Student: The target is a dinitrogenase iron-molybdenum cofactor biosynthesis domain-containing protein from Geobacteraceae: MELRVAVASSDGIVVDQHFGRAERFGIYRFTGGNWQHLEDRFSRPACAGQEHDDGPLERTADLISDCRGVAVSRLGSGAIDLLISRRIFPFVLELPVPEALAVLQNSKLLTRFINQ

The starting binder is a nanobody, numbered sequentially along its chain: QVQLQESGGGLVQAGDSLRLSCAASGRTYSIGSMGWFRQAPGKEREFVAGILINYGITHYADFVKGRFTISRDNVKNTVYLQMNSLKPEDTAVYYCAALDFVTSRWEPEEIDYWGQGTQVTVSS

Here is the predicted structure of the unmutated complex.
């Protein structure tokens, strides 16, 4: 199983998006000691009359459900338990993407997913 | 790199209070969570208390029972463990711990950074 992480970035250069409002996640795979950008994923919340919503947090977590880590610039406290329960571990960082990825690869928890 | 330096350990009598400090240095901007573990002789390292750095949300092991309080000083990159009503069974080496990610669970195998430990001895 490969390690994947998501990075909330409006431009692909800096981690600059709040988890609950992020519209773009860069997906990175860690292999052979390096990060490889795989794709970008976009979140487009439904508009128009919200009678009883599912919450944009759950939709965002679903979008990155194959990732074990997510780097965001901000994270509301209400999302912490959701993400941890989905085994998506949140890193709150406002950094250039390469520096953020360097922090994520240092995580002993995330490294365990590389090894199973 | 992140370095953690504990202080405040010592010998006290049962019923006394003690305050531990842990100062973080290095790349501290990446730290999402900090906390305390302890290890008594012949026992495994166990969770005591943790705090989510930018949220102030705290977690405590059941044995704490309101006797210990974790807090932080963001300006100094320091967390504190106020230990009240100390008992002989609280005797242990206390380790500061830190994680780059924000967590609601505290497992010793998942800790990114450890301090050197500070001895707390509670005599009857």
């Amino acid at each position: 199983m490969e390690l994947r992480v998501a990075v909330a970035s409006s431009d692909g250069i800096v981690v600059d998006q709040h988890f609950g409002r992020a519209e773009r996640f860069g997906i990175y795979r860690f292999t052979g000691g390096n990060w490889q950008h795989l794709e970008d994923r976009f979140s487009r919340p439904a508009c128009a009359g919200q009678e009883h919503d599912d919450g944009p947090l759950e939709r965002t977590a679903d979008l990155i459900s194959d990732c074990r880590g997510v780097a965001v610039s901000r994270l509301g406290s209400g999302a912490i338990d959701l993400l941890i329960s989905r085994r998506i571990f949140p890193f709150v960082l406002e950094l250039p993407v390469p520096e953020a990825l360097a922090v994520l690869q240092n995580s002993k928890l995330l490294t365990r997913f590389i090894n199973q | 790199q992140v370095q953690l330096q504990e202080s405040g350990g010592g010998l006290v009598q049962a019923g006394d209070s003690l305050r531990l400090s842990c100062a973080a240095s290095g790349r501290t901007y990446s730290i999402g969570s900090m906390g305390w573990f302890r290890q008594a002789p012949g026992k495994e390292r166990e969770f005591v208390a943790g705090i989510l750095i930018n949220y102030g949300i705290t977690h405590y092991a059941d044995f704490v029972k309101g006797r210990f309080t974790i807090s932080r000083d963001n300006v100094k990159n320091t967390v504190y463990l106020q230990m009240n009503s100390l008992k002989p069974e609280d005797t242990a080496v206390y380790y500061c711990a830190a994680l780059d990610f924000v967590t609601s669970r505290w497992e010793p195998e998942e800790i990114d950074y450890w301090g050197q430990g500070t001895q707390v001895t509670v005599s009857s």

What is the site like?

Tutor: It spans target strand residues Phe89 to Val92, helical residues including Ile80, Val103 and Leu109, and loop residues such as Leu75 and Leu95. The binder approaches with all three CDR loops. The structures are models, and every effect on binding is an estimate that no experiment has checked.

Student: What happens in the first trial, S30E in CDR1?

Tutor: Predicted affinity is far lower. Binder Ser30 rests against target Val103, whereas the glutamate variant has no reliable modeled placement. A charge may be costly beside that nonpolar side chain, though there are no trustworthy new contacts to inspect. The starting sequence remains the working design.

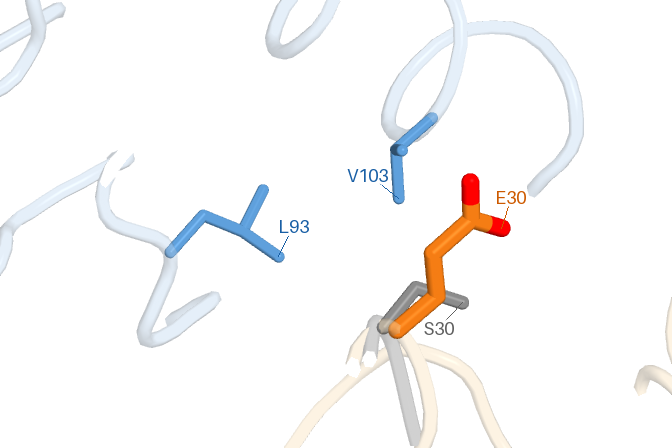
S30E is overlaid on the earlier pose near Leu93 and Val103, with the old side chain gray, the new one orange and target residues blue. The close-ups each come from a single predicted structure, whose polar contacts are dashed; the discussion ignores those that don't recur across predictions.

Student: And D100E, in CDR3?

Tutor: The calculation has no real preference, so Asp100 stays. Both acids lie against target Phe91 and Val103, and the longer one brings the same charge to the same nonpolar surface. Binder Arg105 also ends up near the like-charged target Arg87.

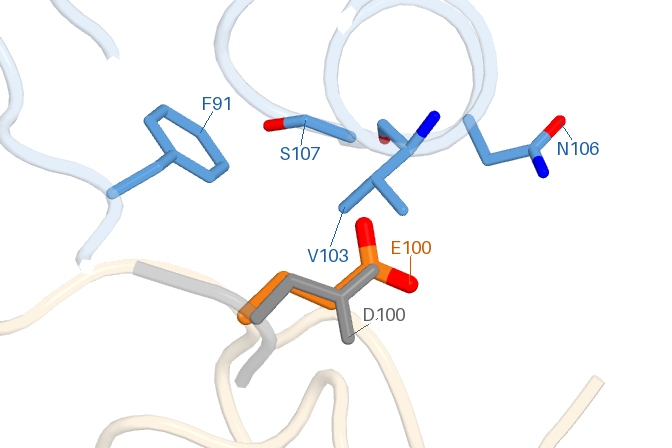
D100E is shown with target Phe91, Val103, Asn106 and Ser107.

Student: What about F101M+V102L, further along that loop?

Tutor: The pair is predicted to bind much worse and is dropped. Binder Phe101 nestles against target Phe89, Phe91 and Leu109, while Val102 touches Ile80 and makes a backbone-to-backbone hydrogen bond with Pro90. The variant cannot be positioned with confidence. Both replacements are hydrophobic, so shape may matter, but neither can be blamed individually.

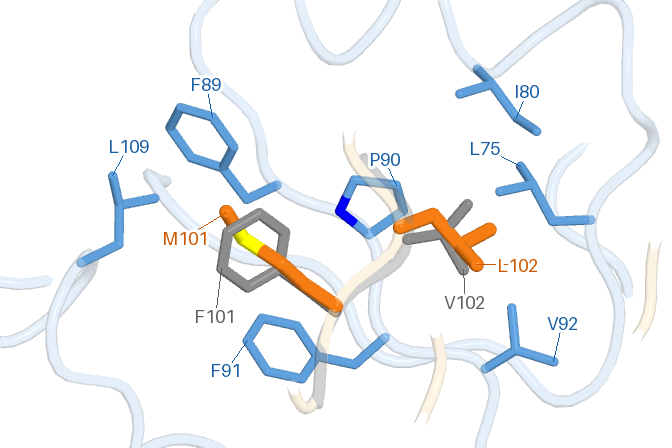
F101M+V102L is overlaid on the earlier pose, near target Ile80, Phe89, Pro90, Phe91 and Leu109.

Student: How does I57Y in CDR2 fare?

Tutor: It is strongly disfavored by the calculation, and Ile57 stays. The isoleucine only grazes target Ser77. Tyrosine makes fuller contact, but binder Tyr55 loses its own contact with that serine. The added ring may crowd its neighbor, although this exchange hardly explains so large a drop.

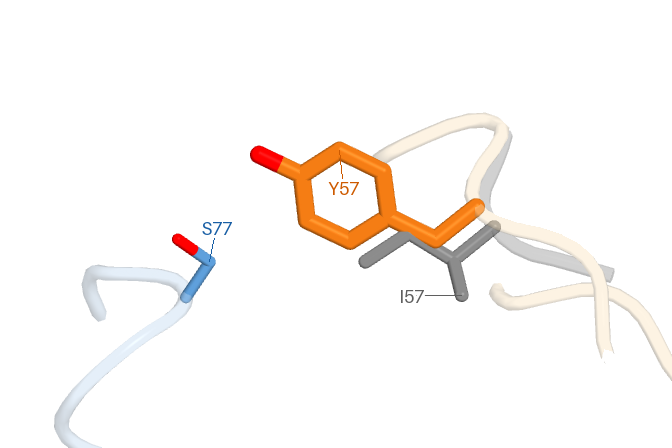
I57Y is shown beside target Ser77.

Student: What does G32N do in CDR1?

Tutor: Predicted affinity is higher, and this becomes the working design. Binder Gly32 has no consistent target contact. Asn32 lies against target Val92 and hydrogen-bonds to its backbone. An amide suits the exposed backbone of a strand, and that gain probably outweighs the lost contact between binder Arg105 and target Ile84.

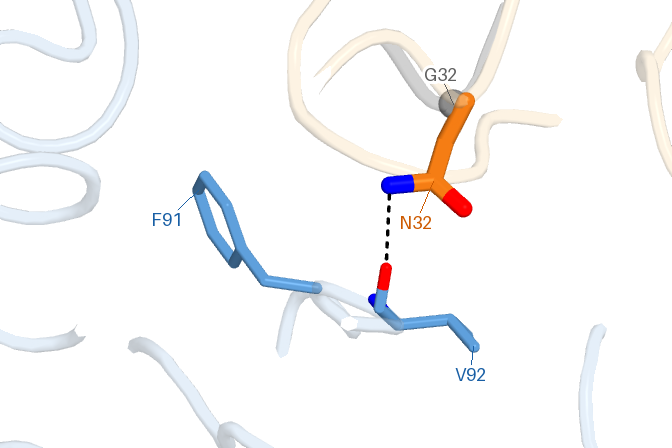
G32N is shown with target Phe91 and Val92.

Student: With Asn32 in place, what about D100T?

Tutor: This variant is more likely to bind, by the model, so Thr100 joins the working design. It touches target Phe91 and Val103, just as aspartate does. With the partners unchanged, the likely benefit is removing a charge from a nonpolar patch, which glutamate does not do.

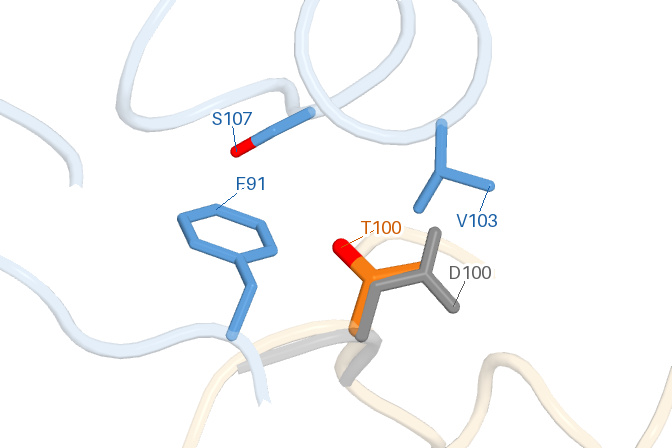
D100T is shown with target Phe91, Val103 and Ser107.

Student: And S104T+E110D, both in CDR3?

Tutor: Together they are predicted to bind better, and both are carried forward. In the working design, binder Ser104 just brushes target Ile84; threonine lightly touches Ile80 and Asp81 as well. Binder Asp110 keeps the glutamate's contact with target Leu109 and adds a salt bridge to Arg112. The shorter acid may place its charge better, but the mutations arrive together, so the credit cannot be divided.

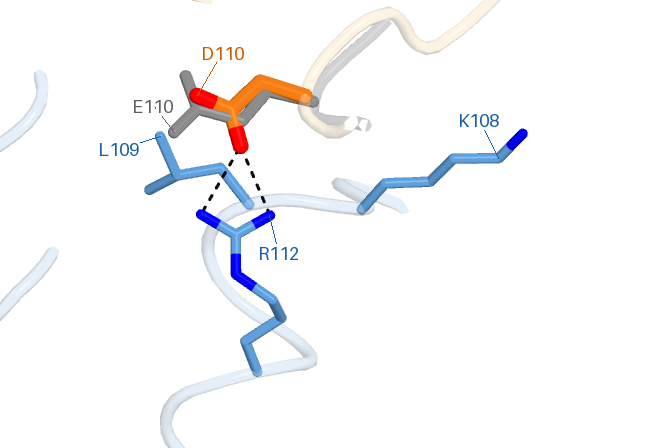
E110D is shown with target Lys108, Leu109 and Arg112.

Student: What comes of F101I?

Tutor: Predicted affinity is lower, so Phe101 is retained. Isoleucine reaches the same target residues, Phe89, Phe91 and Leu109. The contacts alone do not explain the loss, but a branched aliphatic side chain may fit those aromatic neighbors less well than a flat ring.

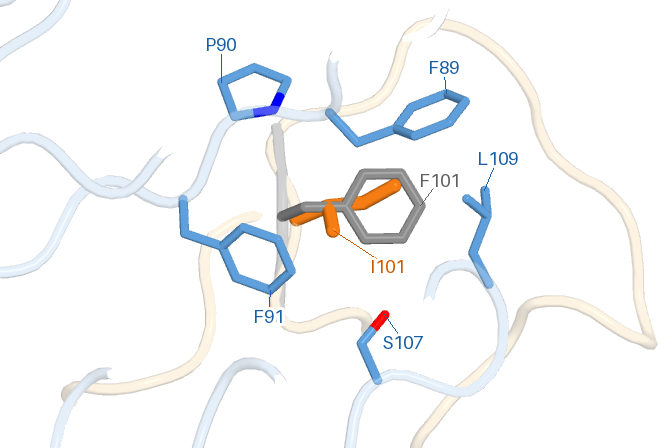
F101I is shown among target Phe89, Pro90, Phe91 and Leu109.

Student: What about Y55F in CDR2?

Tutor: Predicted binding is essentially unchanged, and Tyr55 stays. Phenylalanine preserves the contacts with target Leu75, Ser77 and Ile80 but gives up the hydrogen bond to the Leu75 backbone. That bond seems to add little, perhaps because water is a comparable partner.

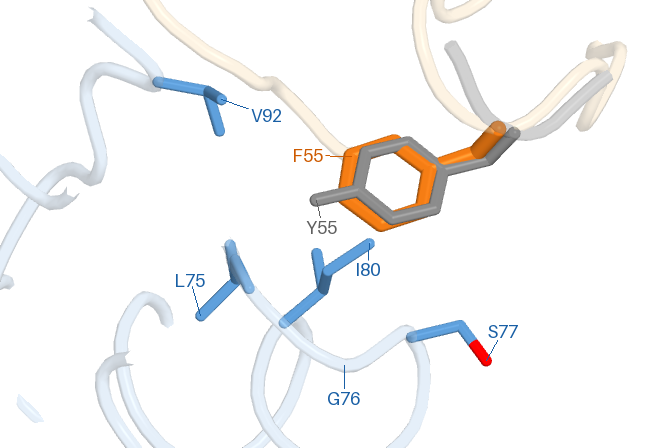
Y55F is shown with target Leu75, Gly76, Ser77 and Ile80.

Student: How does T100Y compare?

Tutor: It is about as likely to bind, by the model, so the working design keeps Thr100. Tyrosine maintains the contacts with target Phe91 and Val103 and extends to Asn106 and Ser107. There appears to be room for a large uncharged residue, but no reward for its reach.

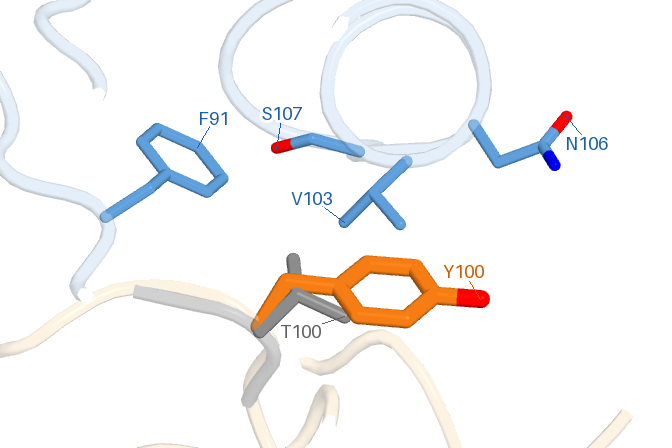
T100Y is shown with target Phe91, Val103, Asn106 and Ser107.

Student: And S30M, back in CDR1?

Tutor: Predicted affinity holds roughly level, and Ser30 remains. Methionine lies against target Val103 as serine does. Since this long neutral side chain is tolerated, the trouble with glutamate is more plausibly its charge than its length.

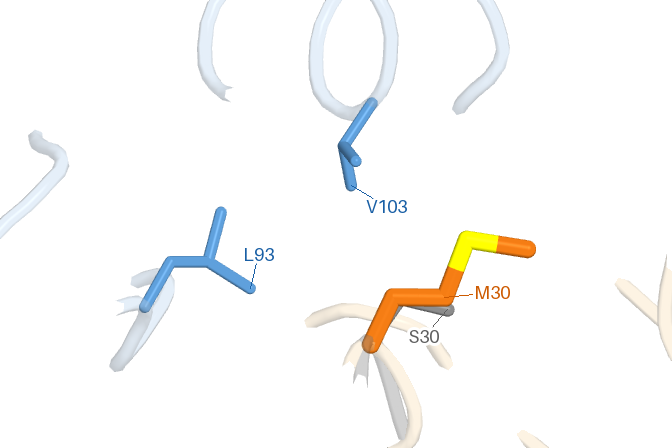
S30M is shown near target Leu93 and Val103.

Student: What does F101W do?

Tutor: The calculation disfavors it, so it is set aside. Tryptophan keeps target Phe89, Phe91 and Leu109 and adds Pro90, but binder Asp110 loses touch with Leu109. The larger ring may disturb the surrounding fit. Aromatic character alone is apparently not enough.

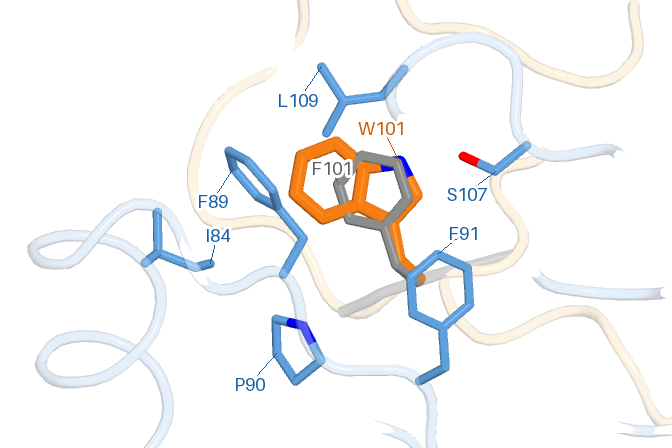
F101W is shown with target Phe89, Pro90, Phe91 and Leu109.

Student: What happens with Y55L+D110I?

Tutor: This combination is less likely to bind, by the model, and neither mutation is kept. Binder Leu55 still meets target Ser77 and Ile80 but loses Leu75, hydrogen bond included. Binder Ile110 stays against Leu109 but cannot form the salt bridge to Arg112. New contacts, from binder Asn54 to target Val92 and binder Val102 to target Leu75, evidently do not compensate. The missing salt bridge is a plausible cause, but this trial does not isolate it.

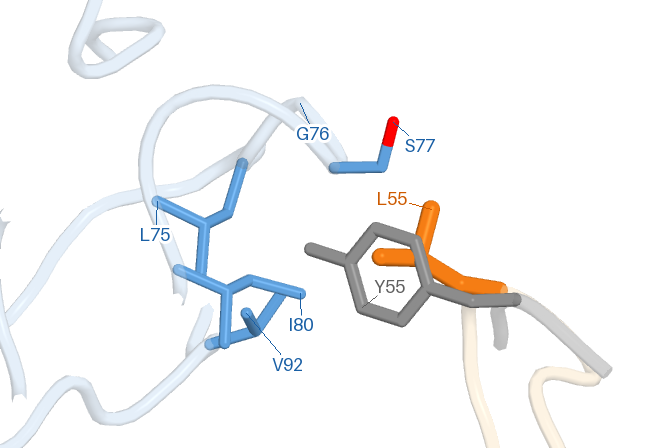
Y55L is shown with target Leu75, Ser77, Ile80 and Val92.

Student: And T100H?

Tutor: It is predicted to bind about equally well, leaving Thr100 in place. Histidine adds target Asn106 to the existing Phe91 and Val103 contacts. Threonine, tyrosine and histidine differ greatly in shape yet fare alike, which supports the idea that shedding the negative charge is what matters.

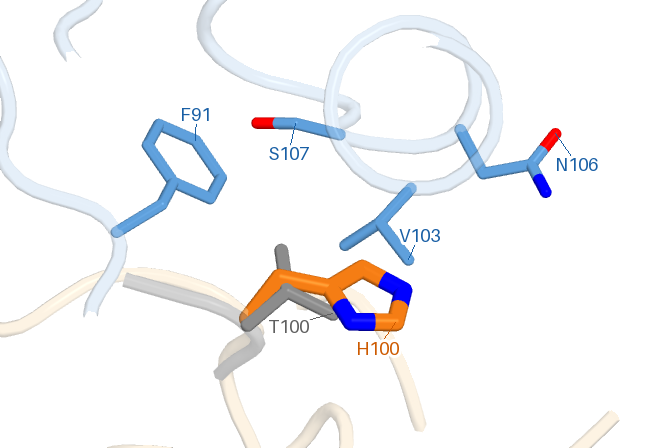
T100H is shown with target Phe91, Val103, Asn106 and Ser107.

Student: What about Y55T?

Tutor: Predicted affinity hardly moves, and the working design is unchanged. Threonine only skims target Leu75, giving up the tyrosine's hydrogen bond and its contacts with Ser77 and Ile80. Binder Val102 now reaches Leu75, perhaps making up some of the difference. Position 55 seems permissive, which casts more suspicion on D110I in the earlier pair without settling the matter.

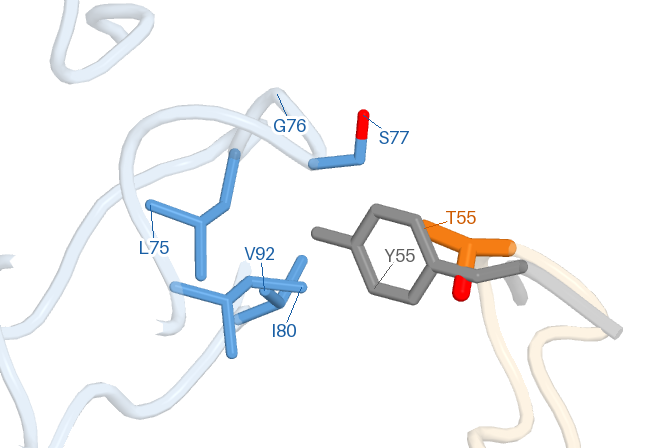
Y55T is shown with target Leu75, Gly76, Ser77 and Ile80.

Student: How does F101L fare?

Tutor: It is predicted to bind worse, so Phe101 stays. Leucine contacts the same target Phe89, Phe91 and Leu109, and binder Val102 gains side-chain contact with Pro90. No partner is lost, but taken with isoleucine and tryptophan, the result suggests that this patch suits the particular size and flatness of phenylalanine.

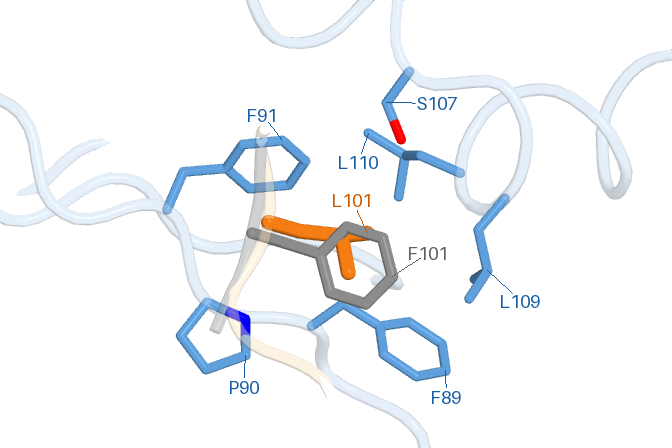
F101L is shown among target Phe89, Pro90, Phe91 and Leu109.

Student: And I111Y in CDR3?

Tutor: The variant is far less likely to bind, by the model, and is not adopted. Binder Ile111 makes only glancing contact with target Lys108. Tyr111 hydrogen-bonds to that lysine through its own backbone, while binder Asp110 loses contact with Leu109. The bulky ring may reshape the loop, but the contacts do not account for the size of the loss.

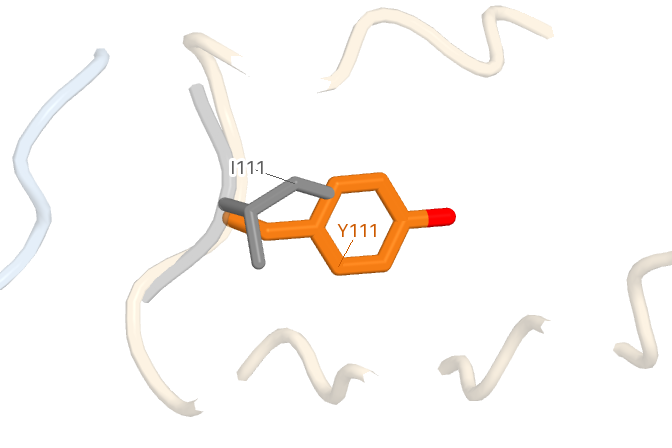
I111Y is shown with no target residue close enough to be drawn.

Student: Which design is best overall?

Tutor: It is the working design carrying G32N+D100T+S104T+E110D, which has a confidently modeled interface and far higher predicted affinity than the start.

Its sequence is: QVQLQESGGGLVQAGDSLRLSCAASGRTYSINSMGWFRQAPGKEREFVAGILINYGITHYADFVKGRFTISRDNVKNTVYLQMNSLKPEDTAVYYCAALTFVTTRWEPEDIDYWGQGTQVTVSS

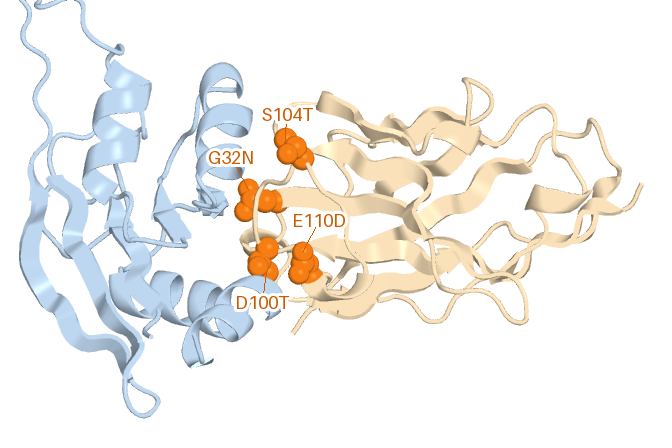
The final complex has the target in pale blue, the binder in pale orange and the side chains of G32N+D100T+S104T+E110D as orange spheres.

Student: So what does this target want from a binder?

Tutor: The predictions favor phenylalanine at binder position 101, against target Phe89, Phe91 and Leu109, with a residue that is not acidic at 100, over Phe91 and Val103. They favor asparagine at 32 to meet the target's Val92 backbone. Asp110, facing target Arg112, is favored in combination with Thr104.

Binder Val102 pairs with the Pro90 backbone and covers Ile80, Tyr29 lies against Leu95, and Asp112 hydrogen-bonds to the Lys108 backbone, though none of these binder residues is varied alone. Position 55 accepts tyrosine, phenylalanine or threonine, and position 30 accepts serine or methionine.

The calculations argue against acids at 30 or 100, swapping Phe101 for isoleucine, leucine or tryptophan, and tyrosine at 57 or 111. They also disfavor the pairs F101M+V102L and Y55L+D110I. Overall, they favor matching each patch's shape and charge over simply touching more of the target.